# Mutations in a minibinder against a Paenibacillus FeS cluster biogenesis protein

A loop cysteine, separated from a second cysteine by one glycine, marks the site on the target, an FeS cluster biogenesis domain-containing protein from Paenibacillus. The binder has 63 residues and meets this site with two helices.

Target sequence: MSIHLELDSLSVERLAMVLSGRPGMFKLFYDTEDCGCNGVLTILVIDAPNATDTAIQSDSYSFWVDRQQEQQFDSQMRLEADPSYPSFKVSSDAGILSSNVRIQDRRVNSSKA

Starting binder sequence: SLLEFIEEKISLMKWSYESFIKGYEKKKGKSKDYLERIKENFVNMMKLQMFKIEKKIEEVLLQ

Predicted structure:
């Protein structure tokens, strides 16, 4: 399955700011950690993909999706940054997947050894 | 096949419904904002799978 994510120009800028000049890549992820339920769509900043992650097509950055979640995405999607809020919208021709996507930085060096 | 495709989407929708119900019933410690977000994600997931089914039927049987 091939997934394509098109980023608007504001999203490209916002993601660069999130990286803060440090190496990293991004992952679209339905985060179920708190409830064991269908979760909320989140953009993770990661150091490296997991064994089950698969790369998706993107023009600007390295984006990944967990293979087990692939069917929860559309083959053609758009990422749009909110001009007033630190959030994003992910949508496709089927409609909005999520209107309030947040970023969670999971790069290792800040929280644990 | 078309039947296999539809069965896969229905299975995902069933899983999503079951997961949503479990999460909603186990809402201890969850904010109202989080609960609204999981509800929206569930509804949007249903719409996405139905859209994929509709498109597939149009591509295979009606075009």
């Amino acid at each position: 399955m091939s997934i394509h994510l098109e980023l608007d120009s504001l999203s490209v800028e916002r993601l660069a700011m999130v990286l803060s000049g440090r190496p990293g890549m991004f992952k679209l992820f339905y985060d179920t950690e708190d409830c064991g339920c269908n979760g909320v769509l989140t953009i993770l900043v990661i150091d490296a993909p997991n064994a089950t992650d698969t790369a998706i097509q993107s023009d600007s950055y390295s984006f990944w999706v967990d293979r087990q979640q692939e069917q929860q995405f559309d083959s053609q999607m758009r990422l749009e940054a909110d001009p007033s809020y630190p959030s994003f919208k992910v949508s496709s021709d089927a409609g909005i997947l999520s209107s309030n996507v947040r970023i969670q930085d999971r790069r290792v060096n800040s929280s644990k050894a | 096949s078309l039947l296999e495709f539809i069965e896969e989407k229905i299975s995902l929708m069933k899983w999503s419904y079951e997961s949503f119900i479990k999460g909603y019933e186990k809402k201890k410690g969850k904010s109202k904002d989080y609960l609204e977000r999981i509800k929206e994600n569930f509804v949007n997931m249903m719409k996405l799978q139905m859209f994929k089914i509709e498109k597939k039927i149009e591509e295979v049987l009606l075009q």

All structures and effects on binding are a prediction model's presumably sensible estimates, and none has been measured. Each candidate is made from, and compared with, the best design so far, called the parent.

## N41E

N41E, in helix 2, leaves predicted binding about the same. Asn41 hydrogen-bonds to the backbone of target Gly39, whereas glutamate rests against target Val40 and bonds to Ser98. Binder Arg37 loses its contact with Val40. One polar contact appears to replace another, and the parent is kept.

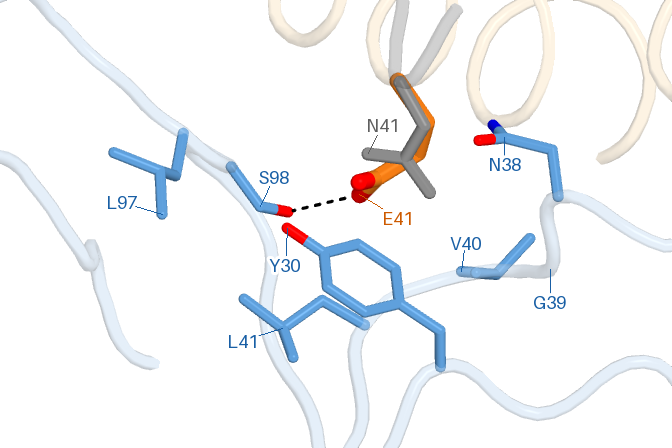
N41E near target Gly39, Val40 and Ser98, with the old side chain gray, the new one orange and target residues blue. Dashes in these pictures mark polar contacts in a single prediction; the discussion ignores those that don't recur across predictions.

## M45D

M45D brings a large predicted loss. Met45, in helix 2, lies against target Tyr30 and Gln72, and the aspartate candidate cannot be placed reliably. A short, charged side chain probably sacrifices that packing and is costly to shield from water.

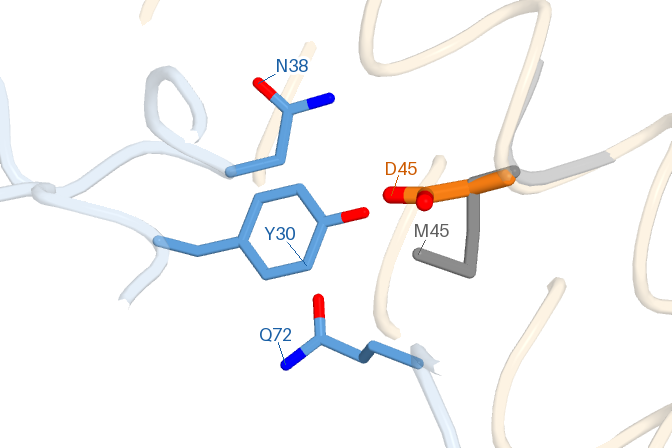
M45D laid onto the parent's pose, beside target Tyr30, Asn38 and Gln72.

## L48D

With L48D, the predicted loss is also large. Leu48, a turn further along helix 2, contacts target Phe73 and Asp74. No dependable complex emerges for the candidate, but aspartate would plausibly remove nonpolar surface and repel Asp74.

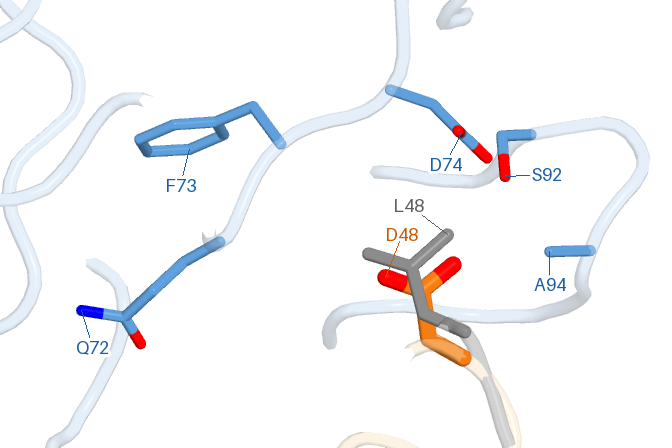
L48D beside target Gln72, Phe73 and Asp74.

## Y34R

Y34R makes no appreciable difference to the prediction. Tyr34, in helix 2, leans on target Cys35 and Val40, while arginine only grazes Cys35. Elsewhere, binder Trp15 gains target Gln72 and binder Leu48 loses target Phe73, among other shifts that may cancel out. The mutation is not retained.

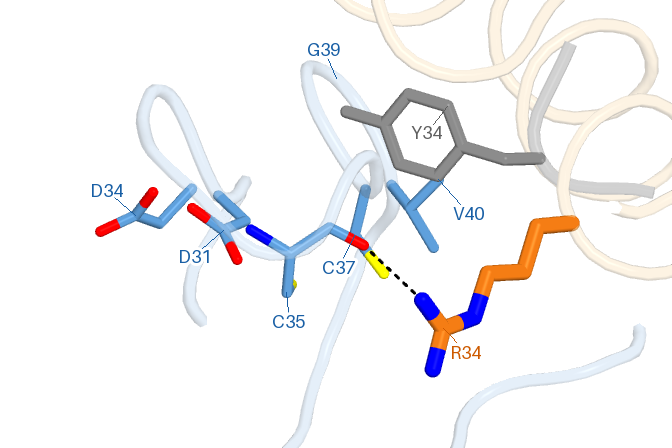
Y34R near target Asp34, Cys35 and Val40.

## N41Q

N41Q is predicted to be neutral. Glutamine preserves the amide group and its hydrogen bond to the backbone of target Gly39, which likely explains why the extra length is tolerated. The parent stands.

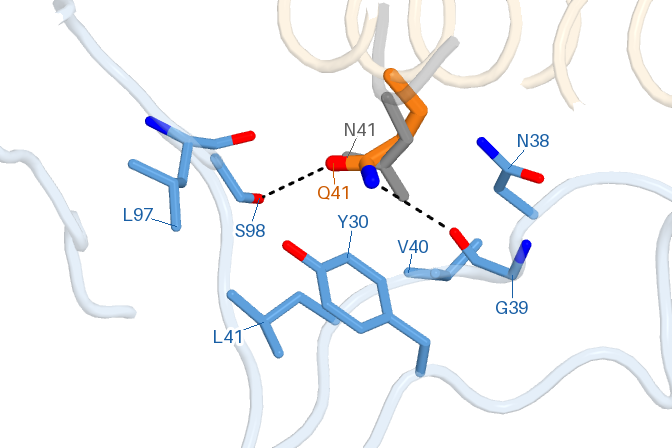
N41Q with target Gly39, Val40 and Leu41.

## R37V and L48Y

Together, R37V and L48Y give a predicted loss. In the parent, Arg37 on helix 2 touches target Val40 and bonds to the Asn100 backbone, while Leu48 meets target Phe73 and Asp74. Valine cannot make that bond and tyrosine may be too bulky, but the candidate's placement is uncertain and neither effect is isolated.

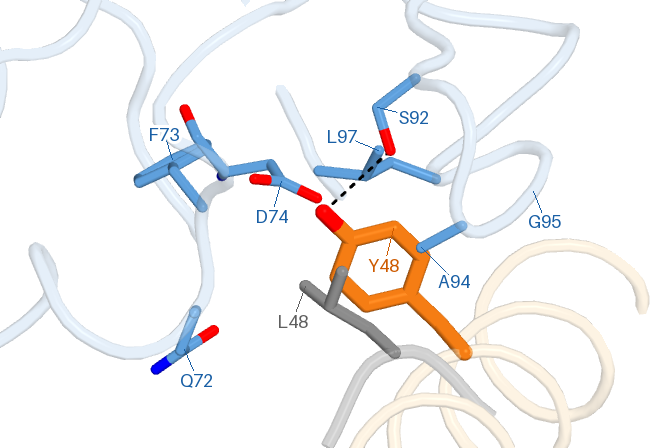
L48Y among target Phe73, Asp74 and Ala94.

## G23I and Y34F

A predicted loss follows G23I with Y34F. Gly23, in helix 1, brushes target Cys35 and Cys37, and binder Tyr34 contacts target Cys35 and Val40. Branched isoleucine might crowd the loop, or the tyrosine hydroxyl might be missed. Without a reliable pose, the cause stays open.

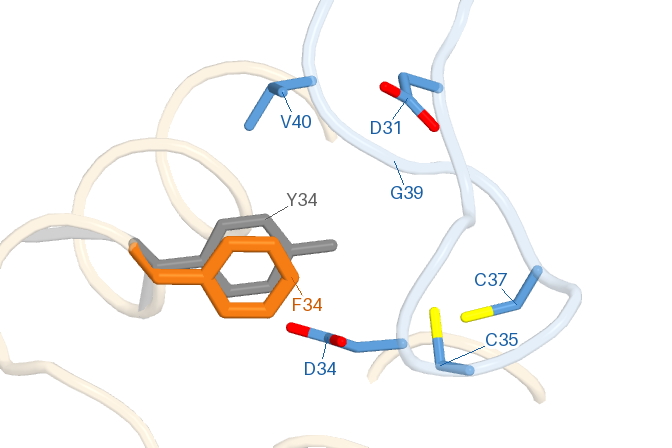
Y34F beside target Cys35, Cys37 and Val40.

## E40L

Predicted binding holds level with E40L. Glu40, in helix 2, only just reaches target Ser99, and leucine finds no lasting partner. There seems little to lose here in this parent, which is kept.

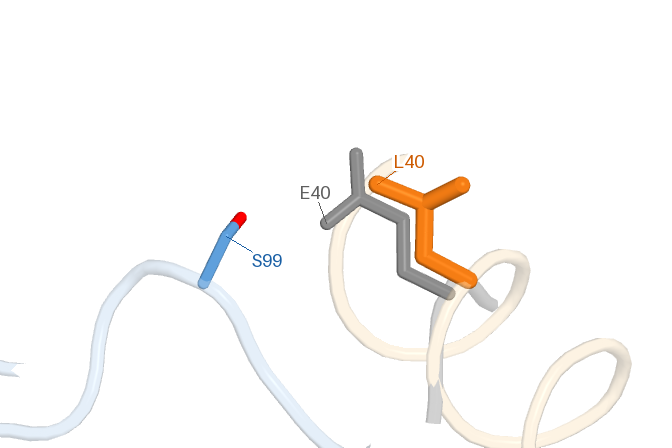
E40L near target Ser99.

## L12D

L12D produces a predicted loss. Leu12, in helix 1, rests on target Gln71, and the candidate has no well-defined binding pose. Aspartate is probably too polar to replace that packing.

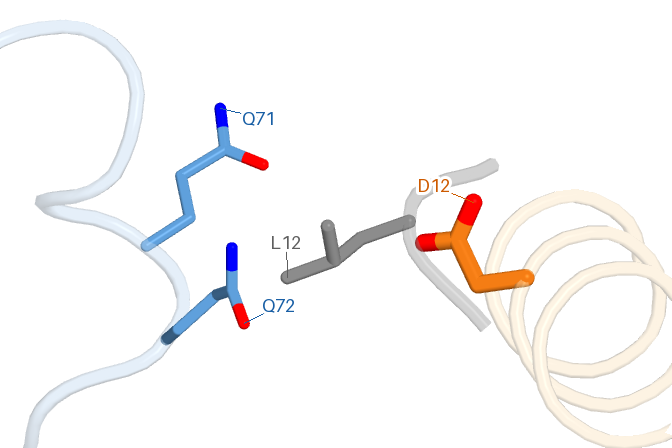
L12D beside target Gln71 and Gln72.

## G23S and Y34R

Pairing G23S with Y34R leads to a predicted loss. Both parent residues face target Cys35, but the new contacts cannot be assigned with confidence. Since Y34R alone is neutral, the serine or the combination is the likely cause.

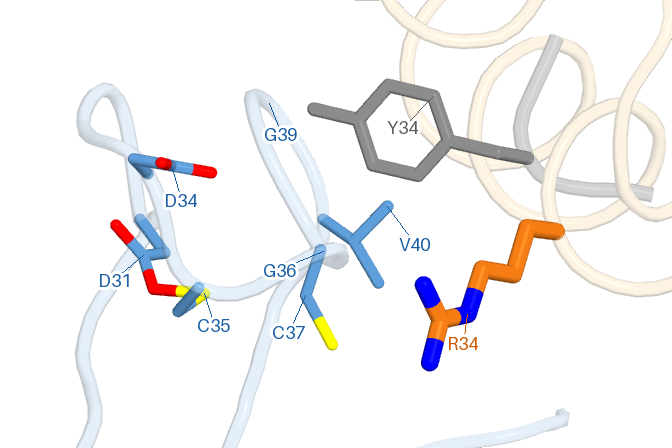
Y34R alongside target Cys35, Gly36, Cys37 and Val40.

## G23K

G23K yields a predicted gain. Where glycine scarcely reaches the target's cysteines, lysine lies against target Thr32 and hydrogen-bonds to its backbone. Binder Trp15, Arg37 and Glu40 gain contacts with target Cys37, Arg102 and Ser99, respectively, although binder Ser19 loses Cys37. A long, flexible chain with a hydrogen-bond donor at its tip seems to suit this loop. This candidate becomes the parent.

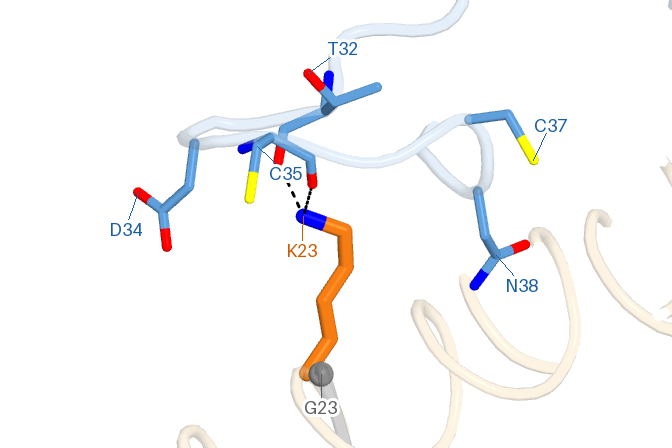
G23K with target Thr32, Cys35 and Cys37.

## D33Y and N41L

The helix 2 pair D33Y and N41L shows a predicted loss. Tyr33 trades a salt bridge with target Arg102 for a hydrogen bond to target Asn100. Leu41 touches target Val40 but gives up bonds to the Gly39 backbone and Ser98. Either sacrifice could be responsible.

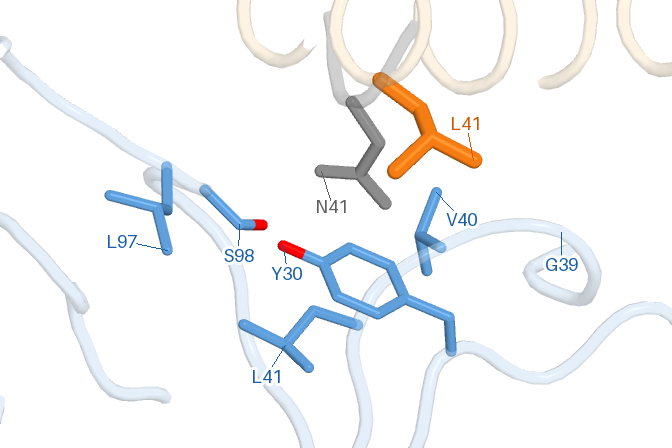
N41L near target Gly39, Val40 and Ser98.

## F20Y and I38L

The pair F20Y and I38L shows a large predicted gain. In helix 1, Phe20 skims target Asn38, and Tyr20 has no persistent target contact. In helix 2, Ile38 touches target Val40, while Leu38 covers Gly39 as well. Binder Asn41 switches its backbone partner from target Gly39 to Leu41. Leucine may fit this strand better, but neither mutation is tested alone. Both are carried forward.

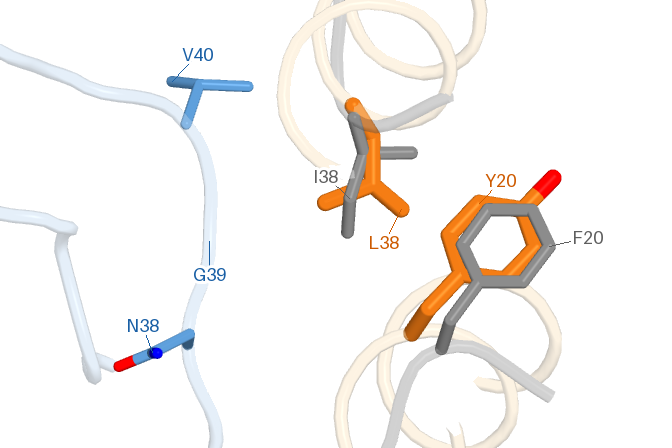
I38L and F20Y with target Asn38, Gly39 and Val40.

## K23T and L48I

K23T with L48I incurs a large predicted loss. In the current parent, Lys23 bonds to the backbone of target Glu33 and lies along Cys35, Cys37 and Gly39, whereas threonine holds no stable contact. Ile48 leaves target Phe73 and Asp74 for Ala94, Gly95 and Leu97. Shorter reach at one position and altered branching at the other may both contribute.

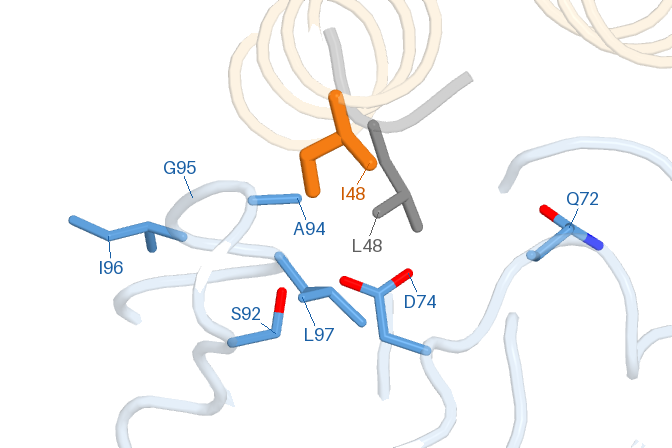
L48I among target Asp74, Ala94, Gly95 and Leu97.

## W15L and L48Q

For W15L with L48Q, the model predicts a large loss. Position 15, in helix 1, moves from target Asn38 to Cys37. Gln48 abandons target Phe73 and Asp74, touching Ala94 and Leu97 and bonding to the Ile96 backbone. The shift resembles that of Ile48, suggesting that leucine's original contacts matter, though W15L may share the cost.

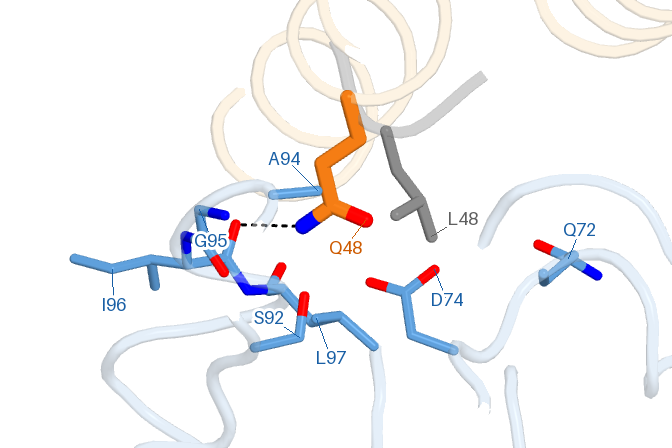
L48Q beside target Ala94, Ile96 and Leu97.

## S19F

S19F results in a large predicted loss. Ser19, in helix 1, sits against target Cys37 and Asn38, and phenylalanine keeps Asn38 but exchanges Cys37 for Thr32. Binder Lys26 gains a salt bridge with target Glu33. These contacts do not explain so large a drop, though the ring may displace the loop.

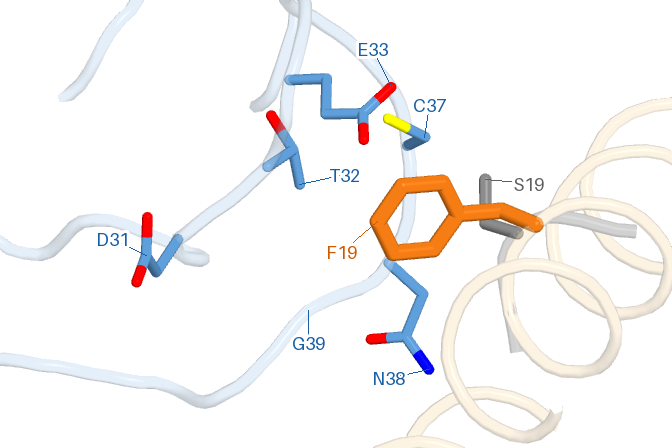
S19F near target Thr32, Cys37 and Asn38.

## F51Y

F51Y gives a predicted gain and joins the parent. Either ring, late in helix 2, lies on target Asp93 and Ala94. The new contacts are distant: binder Ser19 bonds to the backbone of target Asn38, binder Lys22 touches target Cys37, and binder Lys23 bonds to that cysteine's backbone. The hydroxyl may suit the polar surroundings, but local contacts do not account for the gain.

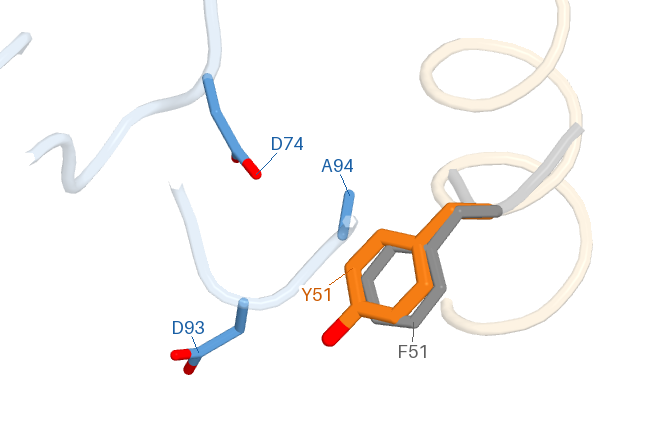
F51Y with target Asp74, Asp93 and Ala94.

## Y34L

A large predicted loss accompanies Y34L. In this parent, Tyr34 rests on target Val40 and bonds to its backbone, while leucine hardly reaches it. Binder Trp15 and Ser19 also lose target Asn38. Since arginine is tolerated in the starting design, length and a polar tip may matter more than the ring itself.

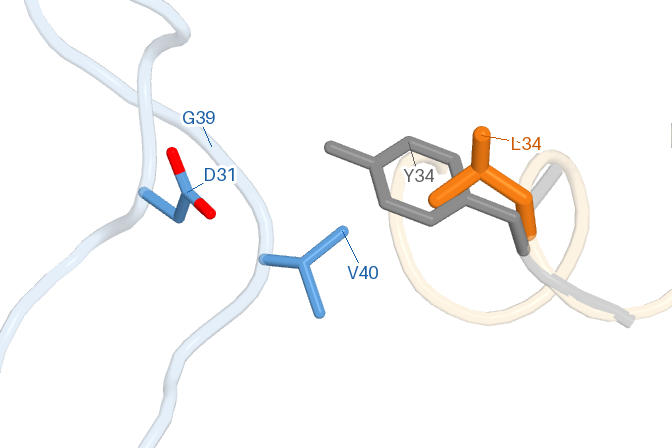
Y34L beside target Asp31, Gly39 and Val40.

## K23T and Y51A

Combining K23T and Y51A causes a large predicted loss. Thr23 touches target Cys37 but lacks lysine's bonds to the Glu33 and Cys37 backbones. Ala51 loses target Asp93 and only grazes Ala94, and binder Leu48 loses target Phe73. Both ends of the interface appear to loosen, and the two contributions cannot be separated.

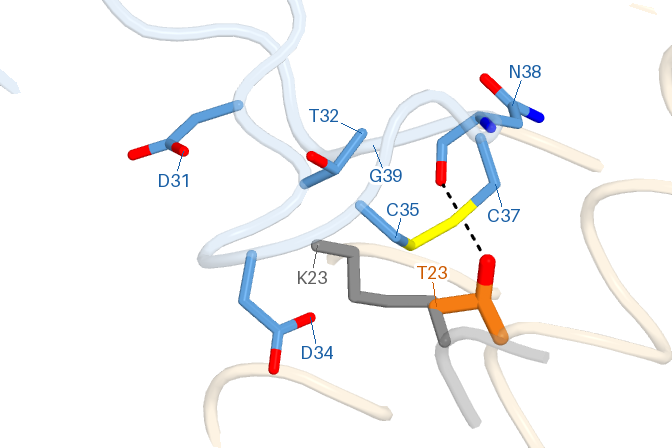
K23T near target Cys35, Cys37 and Gly39.

## F20Y, G23K, I38L and F51Y together

The best design overall carries F20Y, G23K, I38L and F51Y. It shows a large predicted gain over the start, and its interface is modelled with confidence.

Final binder sequence: SLLEFIEEKISLMKWSYESYIKKYEKKKGKSKDYLERLKENFVNMMKLQMYKIEKKIEEVLLQ

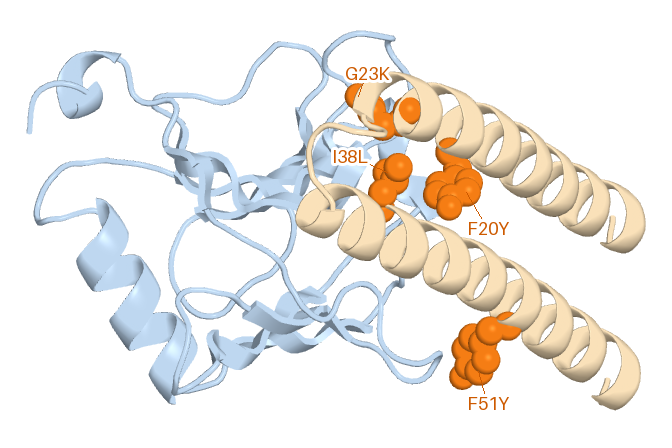
The final complex, with the target pale blue, the binder pale orange and the side chains from F20Y, G23K, I38L and F51Y as orange spheres.

## What the predictions favor

At the target's cysteine loop, the predictions favor a small residue at binder position 19 and a long lysine at 23 that reaches the backbone. Along the target's Gly39 to Leu41 strand, they favor a long, polar-tipped residue at binder position 34 and a hydrogen-bonding one at 41. Binder Leu38 and Tyr20 are supported as a pair.

Around target Gln71 to Asp74, binder Leu12, Met45 and Leu48 supply nonpolar packing, while binder Gln49 and Lys52 bond to the backbone. Tyrosine is preferred to phenylalanine at binder position 51, over target Asp93 and Ala94.

The predictions disfavor aspartate at binder positions 12, 45 and 48, phenylalanine at 19 and leucine at 34. Every candidate that replaces Leu48 or Lys23 also shows a predicted loss, although most of these carry a second mutation.